The target was a lipoprotein SmpA/OmlA domain-containing protein.

Target sequence: MTMRRHPVLLALAVLAATACALHPGRMFPSPEPGEITVNTTDKGALVRMFGEPYQVGLDSGDQTWRWFYAEYGVRGEASKDLTVRFNPNGTVKSYSFSSNFPDDMKRLR

Starting minibinder sequence: GRYLVEIETENGLYRAVFDRDDDDGRFPVRLNNRLYSVVIEDDGRYRARIFPDDGDEARFRARVFPRDDQ

A model of the two together, with the target as the first chain:
Amino acid sequence: MTMRRHPVLLALAVLAATACALHPGRMFPSPEPGEITVNTTDKGALVRMFGEPYQVGLDSGDQTWRWFYAEYGVRGEASKDLTVRFNPNGTVKSYSFSSNFPDDMKRLR
Amino acid sequence: GRYLVEIETENGLYRAVFDRDDDDGRFPVRLNNRLYSVVIEDDGRYRARIFPDDGDEARFRARVFPRDDQ
Repeated sequence: MTMRRHPVLLALAVLAATACALHPGRMFPSPEPGEITVNTTDKGALVRMFGEPYQVGLDSGDQTWRWFYAEYGVRGEASKDLTVRFNPNGTVKSYSFSSNFPDDMKRLR
Repeated sequence: GRYLVEIETENGLYRAVFDRDDDDGRFPVRLNNRLYSVVIEDDGRYRARIFPDDGDEARFRARVFPRDDQ
């Protein structure tokens, strides 16, 4: 006699995997205006503000750190990205923050 | 200087802030989970040119608002 409970367990596992795929990246708090100051903010401050970077890399010999988070929904996708390029001494040389999340859209005016 | 850029995409409007100290005016942005480079031209007109990693300039409409108060 085959147990009928296995199909329910499989369905739950599929639902859980699908939910995880809807949120690529890792959630991070969006930067406030003036929170990051070029030539002043350093790596330690960024980790305290935003947590560990999602990705590290190089851009023309300069180290870069990236934070990224996205959500997929019925109305399309929302995403945000913070990318920081560093001076050799570990301070911010430049940064880019982009978002279409509603709260960020209101804040980025 | 600092720039606010509005970028119209198929997924709607994005707002981005870019800040730099020097003349390397290329800024990465992620739009619809794809990475682009934004180049801001300030030759008397503030214009954003947006490039995918290995292709021709993207045809997104963009508006640039300088945010330096000086």

All structures and binding effects described here were computed rather than measured.

With L4V installed, the first mutant was predicted to bind about as well as the starting design. On the binder's first strand, L4 had rested against the target's L108 and R109, while the shorter valine reached only R109. Hydrogen bonds appeared at binder N32 and N33 as other contacts faded, so the changes may have balanced out. The starting design remained the template for further replacements.

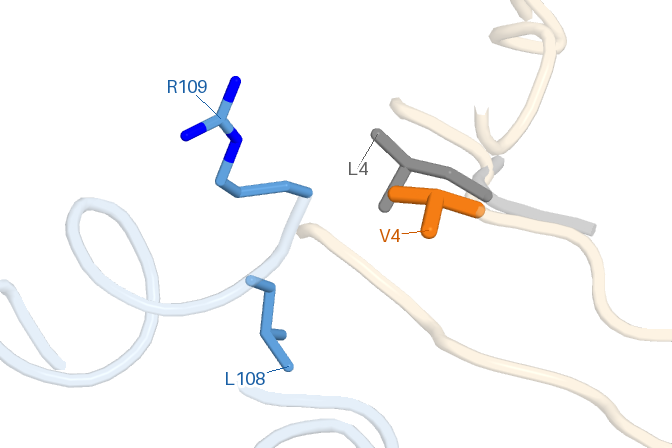
L4V beside target L108 and R109, with the old side chain in gray, the new one in orange and target residues in blue. Only one of the repeated predictions is pictured each time, with dashes for its possible hydrogen bonds; a bond that most other predictions lack is treated as absent in the text.

Following A16M, D22K and R30D, modelled binding was far weaker. Binder R30 had formed a salt bridge with target D81 and leaned on target F68. In the mutant the binder shifted, placing D30 by target Y95 and F97 instead. Putting an acid opposite an acid plausibly disfavored the old position, although the bulkier M16 or the charge reversal at binder position 22 could have contributed.

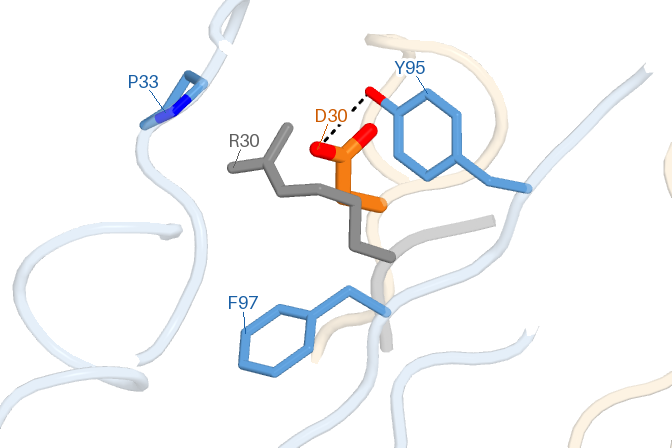
R30D near target P33, Y95 and F97, with the old binder superimposed on the new pose.

L4E, V17N and R30H together made the binder far less potent in the prediction. The mutant could not be placed reliably on the target, so only the old contacts offered clues. Binder L4 and V17 had both touched the hydrophobic target L108, a less natural partner for polar side chains, and a mostly neutral histidine would be unlikely to keep the salt bridge to target D81.

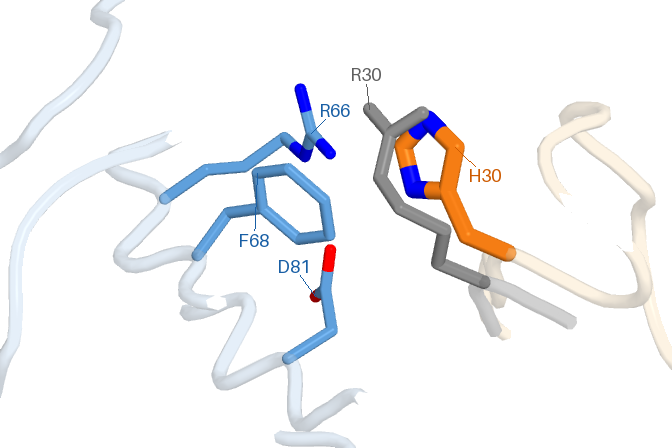
R30H overlaid on the earlier design's pose, beside target R66, F68 and D81.

The predicted effect of N11Y, L13W and A16F was a large reduction in binding, again with no dependable structure for the complex. In the template, N11 grazed target E77 and N100, L13 lay against target M105, and A16 sat on target S98. Large aromatic rings may not have fitted along this stretch, but no single replacement could be blamed.

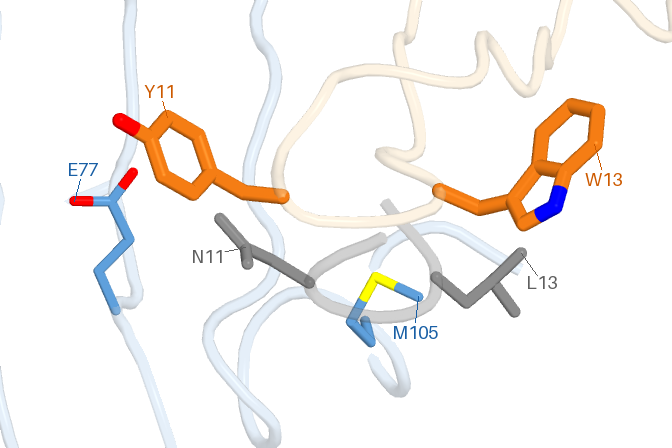
N11Y and L13W with target E77 and M105.

With F18L, D19E and D21A in place, the mutant was predicted to be a far superior binder, and it became the template. Binder L18 touched target S96, as the phenylalanine had. Binder E19 kept its backbone pairing with target Y95 and added a hydrogen bond to that residue, while A21 gave up the aspartate's hydrogen bond to target N39. Binder L35 also came against target R66. These modest changes did not readily explain so large a gain, though removing a charge beside the hydrophobic target V38 may have helped.

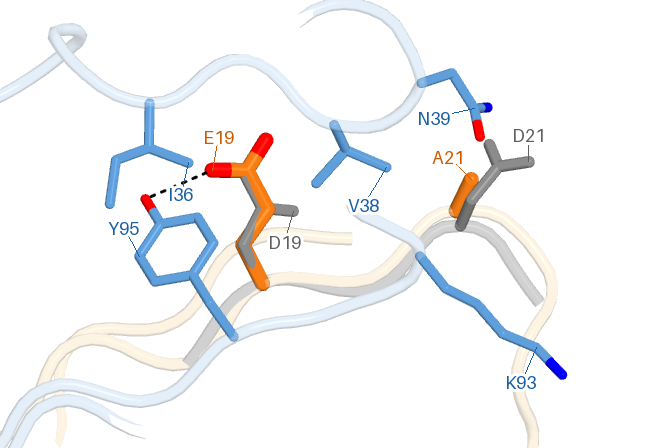
D19E and D21A among target I36, V38, N39, K93 and Y95.

After R15I, L18F and R67W, the binder was expected to bind more weakly than the new template. Binder I15 preserved the backbone pairing with target S99, but its hydrocarbon side chain could not replace arginine's hydrogen bond to the backbone of target M105. Likewise, W67 lay against target P33 and lost the bond to the backbone of target R109. Those losses may have mattered, as may the return of phenylalanine over target S96.

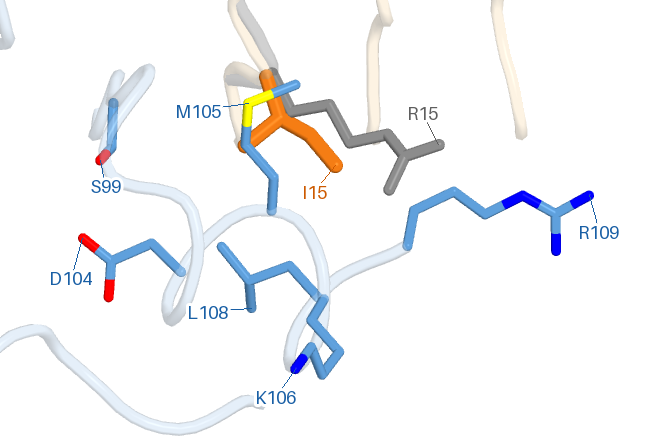
R15I with target S99, M105, L108, R109 and their neighbors.

R20M alone lowered the binder's predicted potency. Both side chains rested on target S94, so the local contact did not explain the decline. Farther away, binder R30 lost its salt bridge to target D81 and its contact with target F68, suggesting that this loop replacement subtly altered how the binder sat.

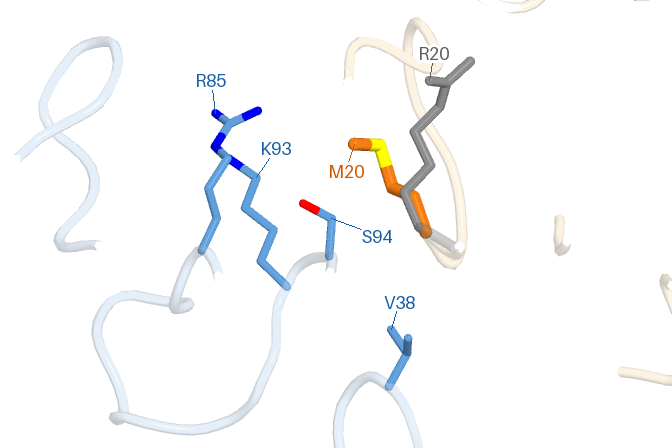
R20M near target V38, R85, K93 and S94.

Judged against the template, Y14M, F27Y and R30K brought a steep drop in computed binding. Binder M14 still touched target S99 and N100, but the tyrosine's hydrogen bonds to target S79 and N100 were gone. Binder Y27 no longer rested on target S96, and K30 stayed near target D81 without forming the salt bridge or reaching target F68. Positive charge alone may not substitute for arginine's broad, branched tip, though the three effects could not be separated.

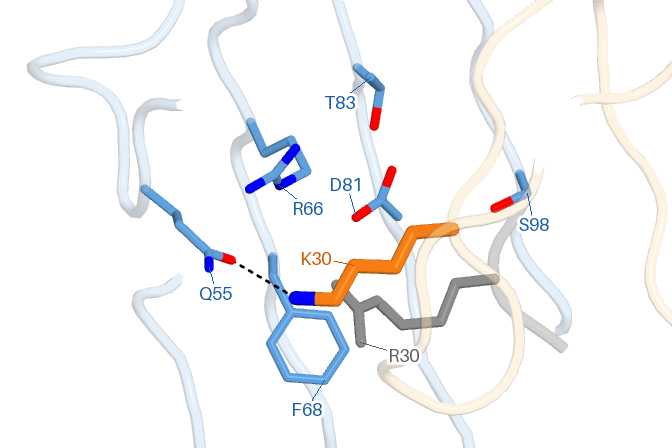
R30K among target Q55, R66, F68, D81, T83 and S98.

With E19D installed, the binder was predicted to be superior, and this mutant became the template. Restoring aspartate removed the extra hydrogen bond to target Y95 but preserved the backbone pairing and the packing against target V38 and Y95. Binder R20 now reached target V38, and binder N32 made a backbone hydrogen bond to target S79, so the shorter side chain may have let the binder settle more comfortably. The reversal also suggested that the earlier gain had come from F18L, D21A or both, which were carried forward.

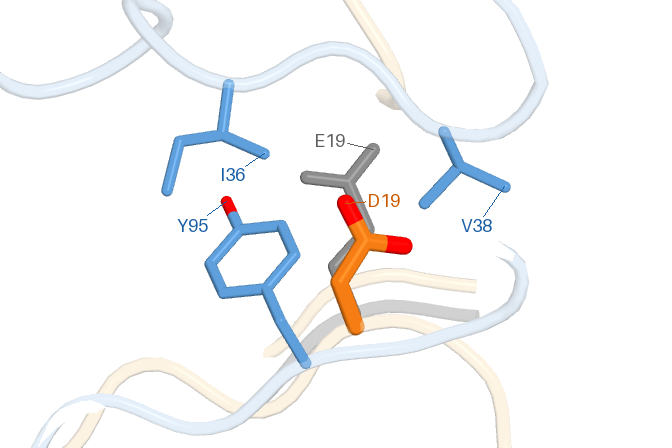
E19D beside target I36, V38 and Y95.

Following Y14W, modelled binding was about as strong as before, and the template kept its tyrosine. Tryptophan lost the hydrogen bond to target S79 but lay against that residue while still covering target S99 and N100. A broader aromatic surface may have compensated for the missing hydroxyl.

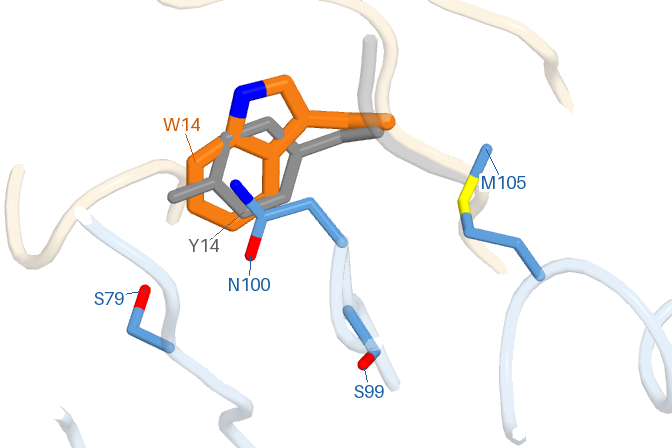
Y14W with target S79, S99, N100 and M105.

R15H, L18Y and N33I were predicted to leave the binder much less potent than the template. Binder H15 retained hydrogen bonds to target S99 and M105 but no longer reached target L108. Binder Y18 only skimmed the target strand around S96, where leucine had packed, and I33 traded a hydrogen bond to target R66 for contact with target Y72. Each replacement thus surrendered an interaction, and any of them could have been costly.

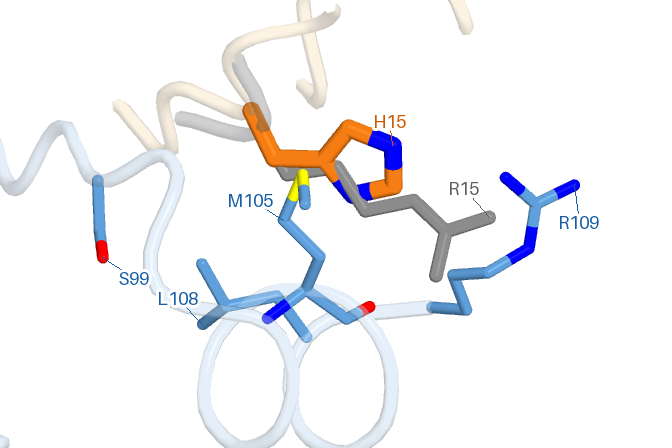
R15H beside target S99, M105, L108 and R109.

The computed effect of L13P was a reduction in binding. Proline still touched target M105, and the only contact lost was the hydrogen bond from binder R67 to target R109. A likelier cause lay in the binder's own backbone: position 13 belongs to its second strand, and proline, with a constrained ring and no amide hydrogen, tends to disturb β-sheets.

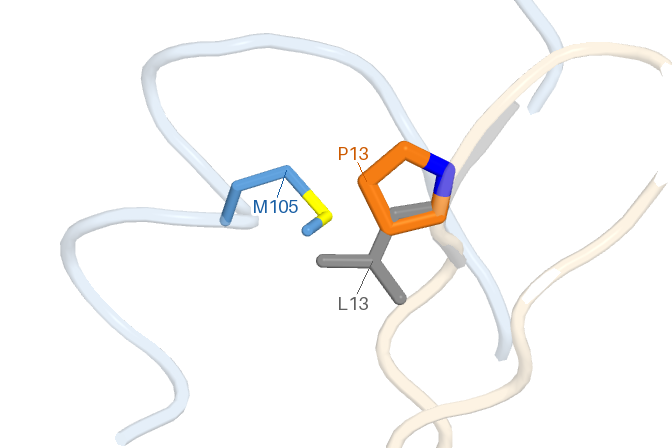
L13P next to target M105.

Carrying A16V, the next mutant was predicted to be an inferior binder. Valine sat on target S98 just as alanine had, but binder R20 left target V38 and binder N32 lost its bond to target S79, while a few other contacts formed. Position 16 lies between two binder residues that pair with the target's backbone, so even a little extra bulk may have disturbed the fit.

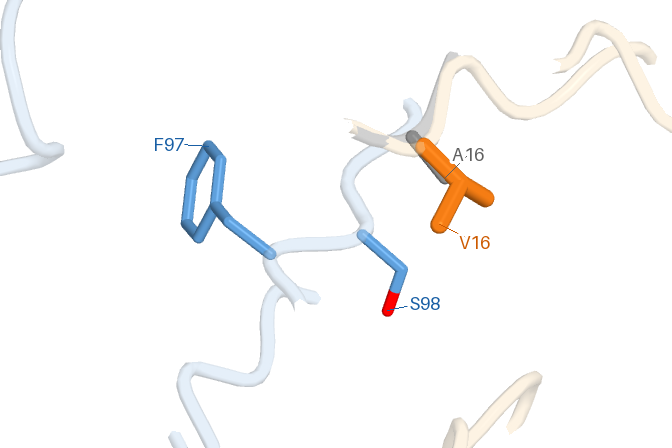
A16V against target F97 and S98.

Following R2K, A21D and R67Q, predicted binding was much weaker. Binder position 2 hardly engaged the target with either side chain. Binder D21 recovered its hydrogen bond to target N39, but neighboring R20 came off target V38, and Q67 did not maintain arginine's bond to the backbone of target R109. The result was consistent with a preference for alanine at position 21, without isolating it.

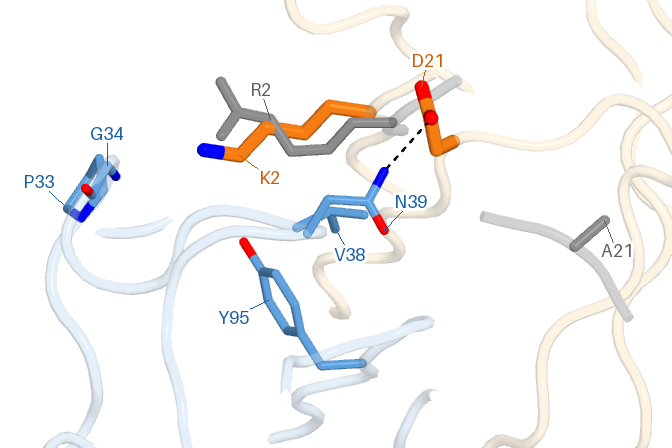
R2K and A21D with target P33, G34, V38, N39 and Y95.

A16F, N32D and N33D sharply lowered the binder's expected potency, and no trustworthy binding arrangement emerged. In the template, N32 had hydrogen-bonded to target E77 and S79, and N33 to target R66. An aspartate at position 32 could have been repelled by target E77, while phenylalanine may have crowded the spot where even valine had been unfavorable.

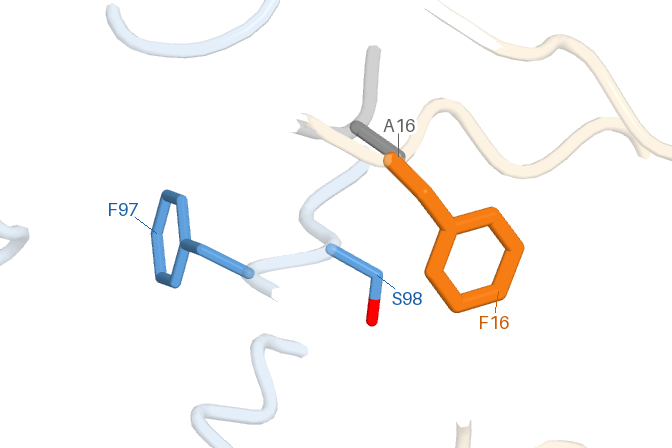
A16F beside target F97 and S98.

The modelled effect of N11H, L18S and D19T was a large loss of binding. Binder H11 touched target E77 without the hydrogen bond asparagine had made, and the small S18 scarcely reached target S96. Binder T19 kept the backbone pairing with target Y95 and even added a hydrogen bond there. Losing leucine's packing may have loosened the strand, since binder R15, V17 and R20 each shed a contact too.

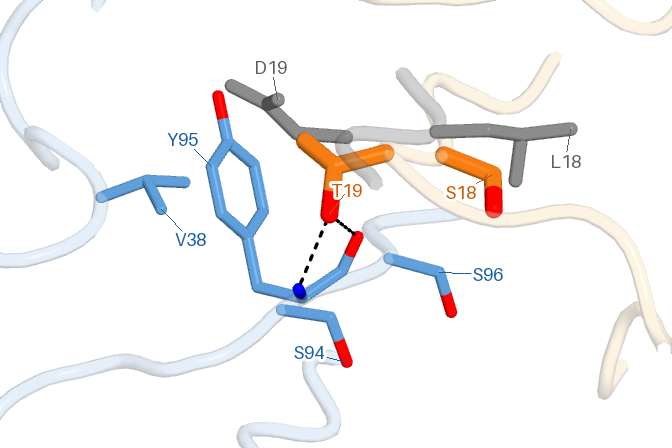
D19T and L18S along target V38, S94, Y95 and S96.

With D19N, N33F and R67E installed, the binder was predicted to be far inferior. Binder N19 reproduced the aspartate's contacts. Binder F33 spread over target P24, F68, A70 and Y72 but gave up the hydrogen bond to target R66, and E67 lost its hold on target R109. The added hydrophobic contact apparently could not offset the cost of the combined changes.

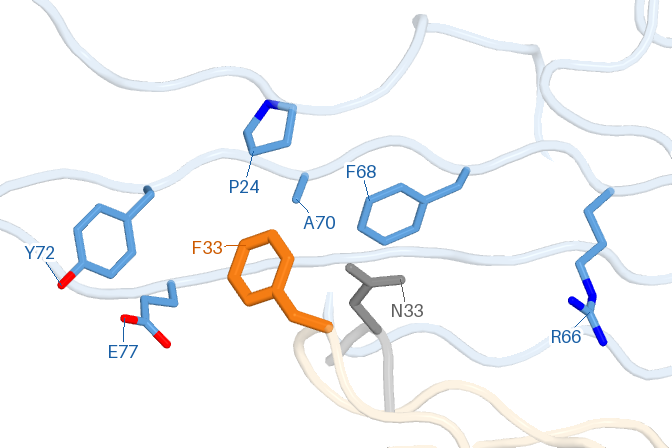
N33F among target P24, R66, F68, A70, Y72 and E77.

After N11H, A16N and D22E, computed binding was weaker. This time binder H11 kept a hydrogen bond to target E77, and N16 gained one to target S98. However, the backbone of binder R30 lost its own bond to that serine, and E22 did not retain the salt bridge D22 had made with target R85. The new bond at position 16 may simply have displaced an existing one.

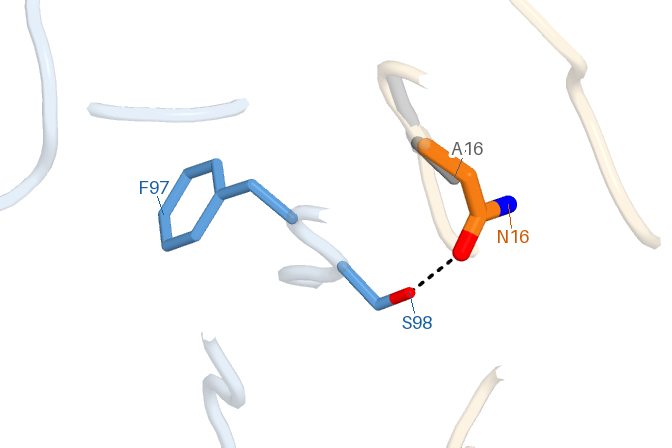
A16N with target F97 and S98.

R20D reduced the binder's predicted potency relative to the template. Arginine had lain across target V38 and S94, whereas aspartate reached only S94, and binder R15 and V17 each lost a contact as well. Because the long but neutral methionine had also fallen short on an earlier template, arginine's charge or hydrogen-bonding tip may have mattered along with its reach.

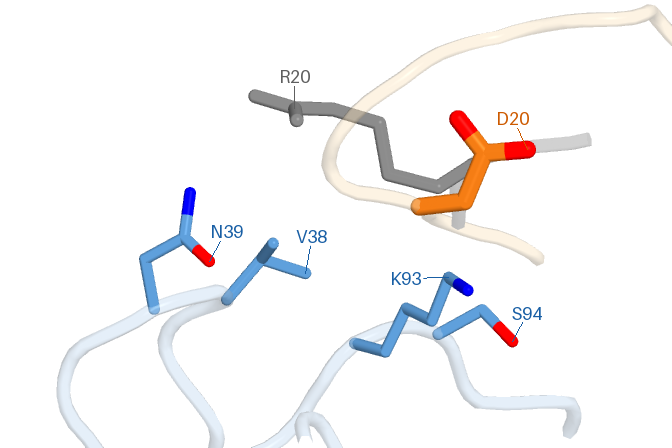
R20D near target V38, N39, K93 and S94.

The best design overall was the template that emerged from E19D. It differed from the start only by F18L and D21A, yet it was predicted to bind far better, with a confidently modelled interface.

Final sequence: GRYLVEIETENGLYRAVLDRADDDGRFPVRLNNRLYSVVIEDDGRYRARIFPDDGDEARFRARVFPRDDQ

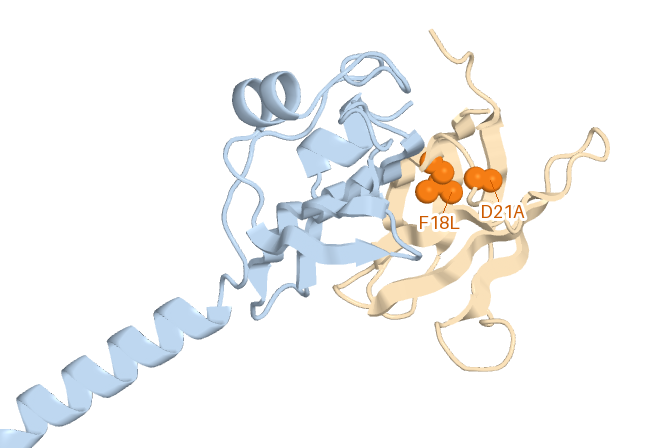
The final complex, with the target in pale blue, the binder in pale orange and side chains that differ from the start as orange spheres.

For this target, the predictions favored a binder whose second strand paired with the target's backbone, through binder R15, V17 and D19 opposite target S99, F97 and Y95. Along that binder strand they preferred leucine to proline at 13, accepted either tyrosine or tryptophan at 14, and favored a small alanine at 16 and aspartate over glutamate at 19. In the adjoining loop, arginine at 20 did better than methionine or aspartate.

Other preferences were less certain because they came from combined replacements. The predictions leaned toward leucine at binder position 18, alanine at 21, and arginines at 15 and 67 to hydrogen-bond with the target backbone at M105, L108 and R109. They also favored keeping binder R30 by target D81, binder D22 by target R85, and the neutral, polar N32 and N33 facing target E77 and R66. They argued against bulk at binder position 16, proline in the pairing strand, and acids placed opposite the target's acids. An extra hydrogen bond was no guarantee of stronger predicted binding, and side chains that let the paired strands fit comfortably appeared to matter more.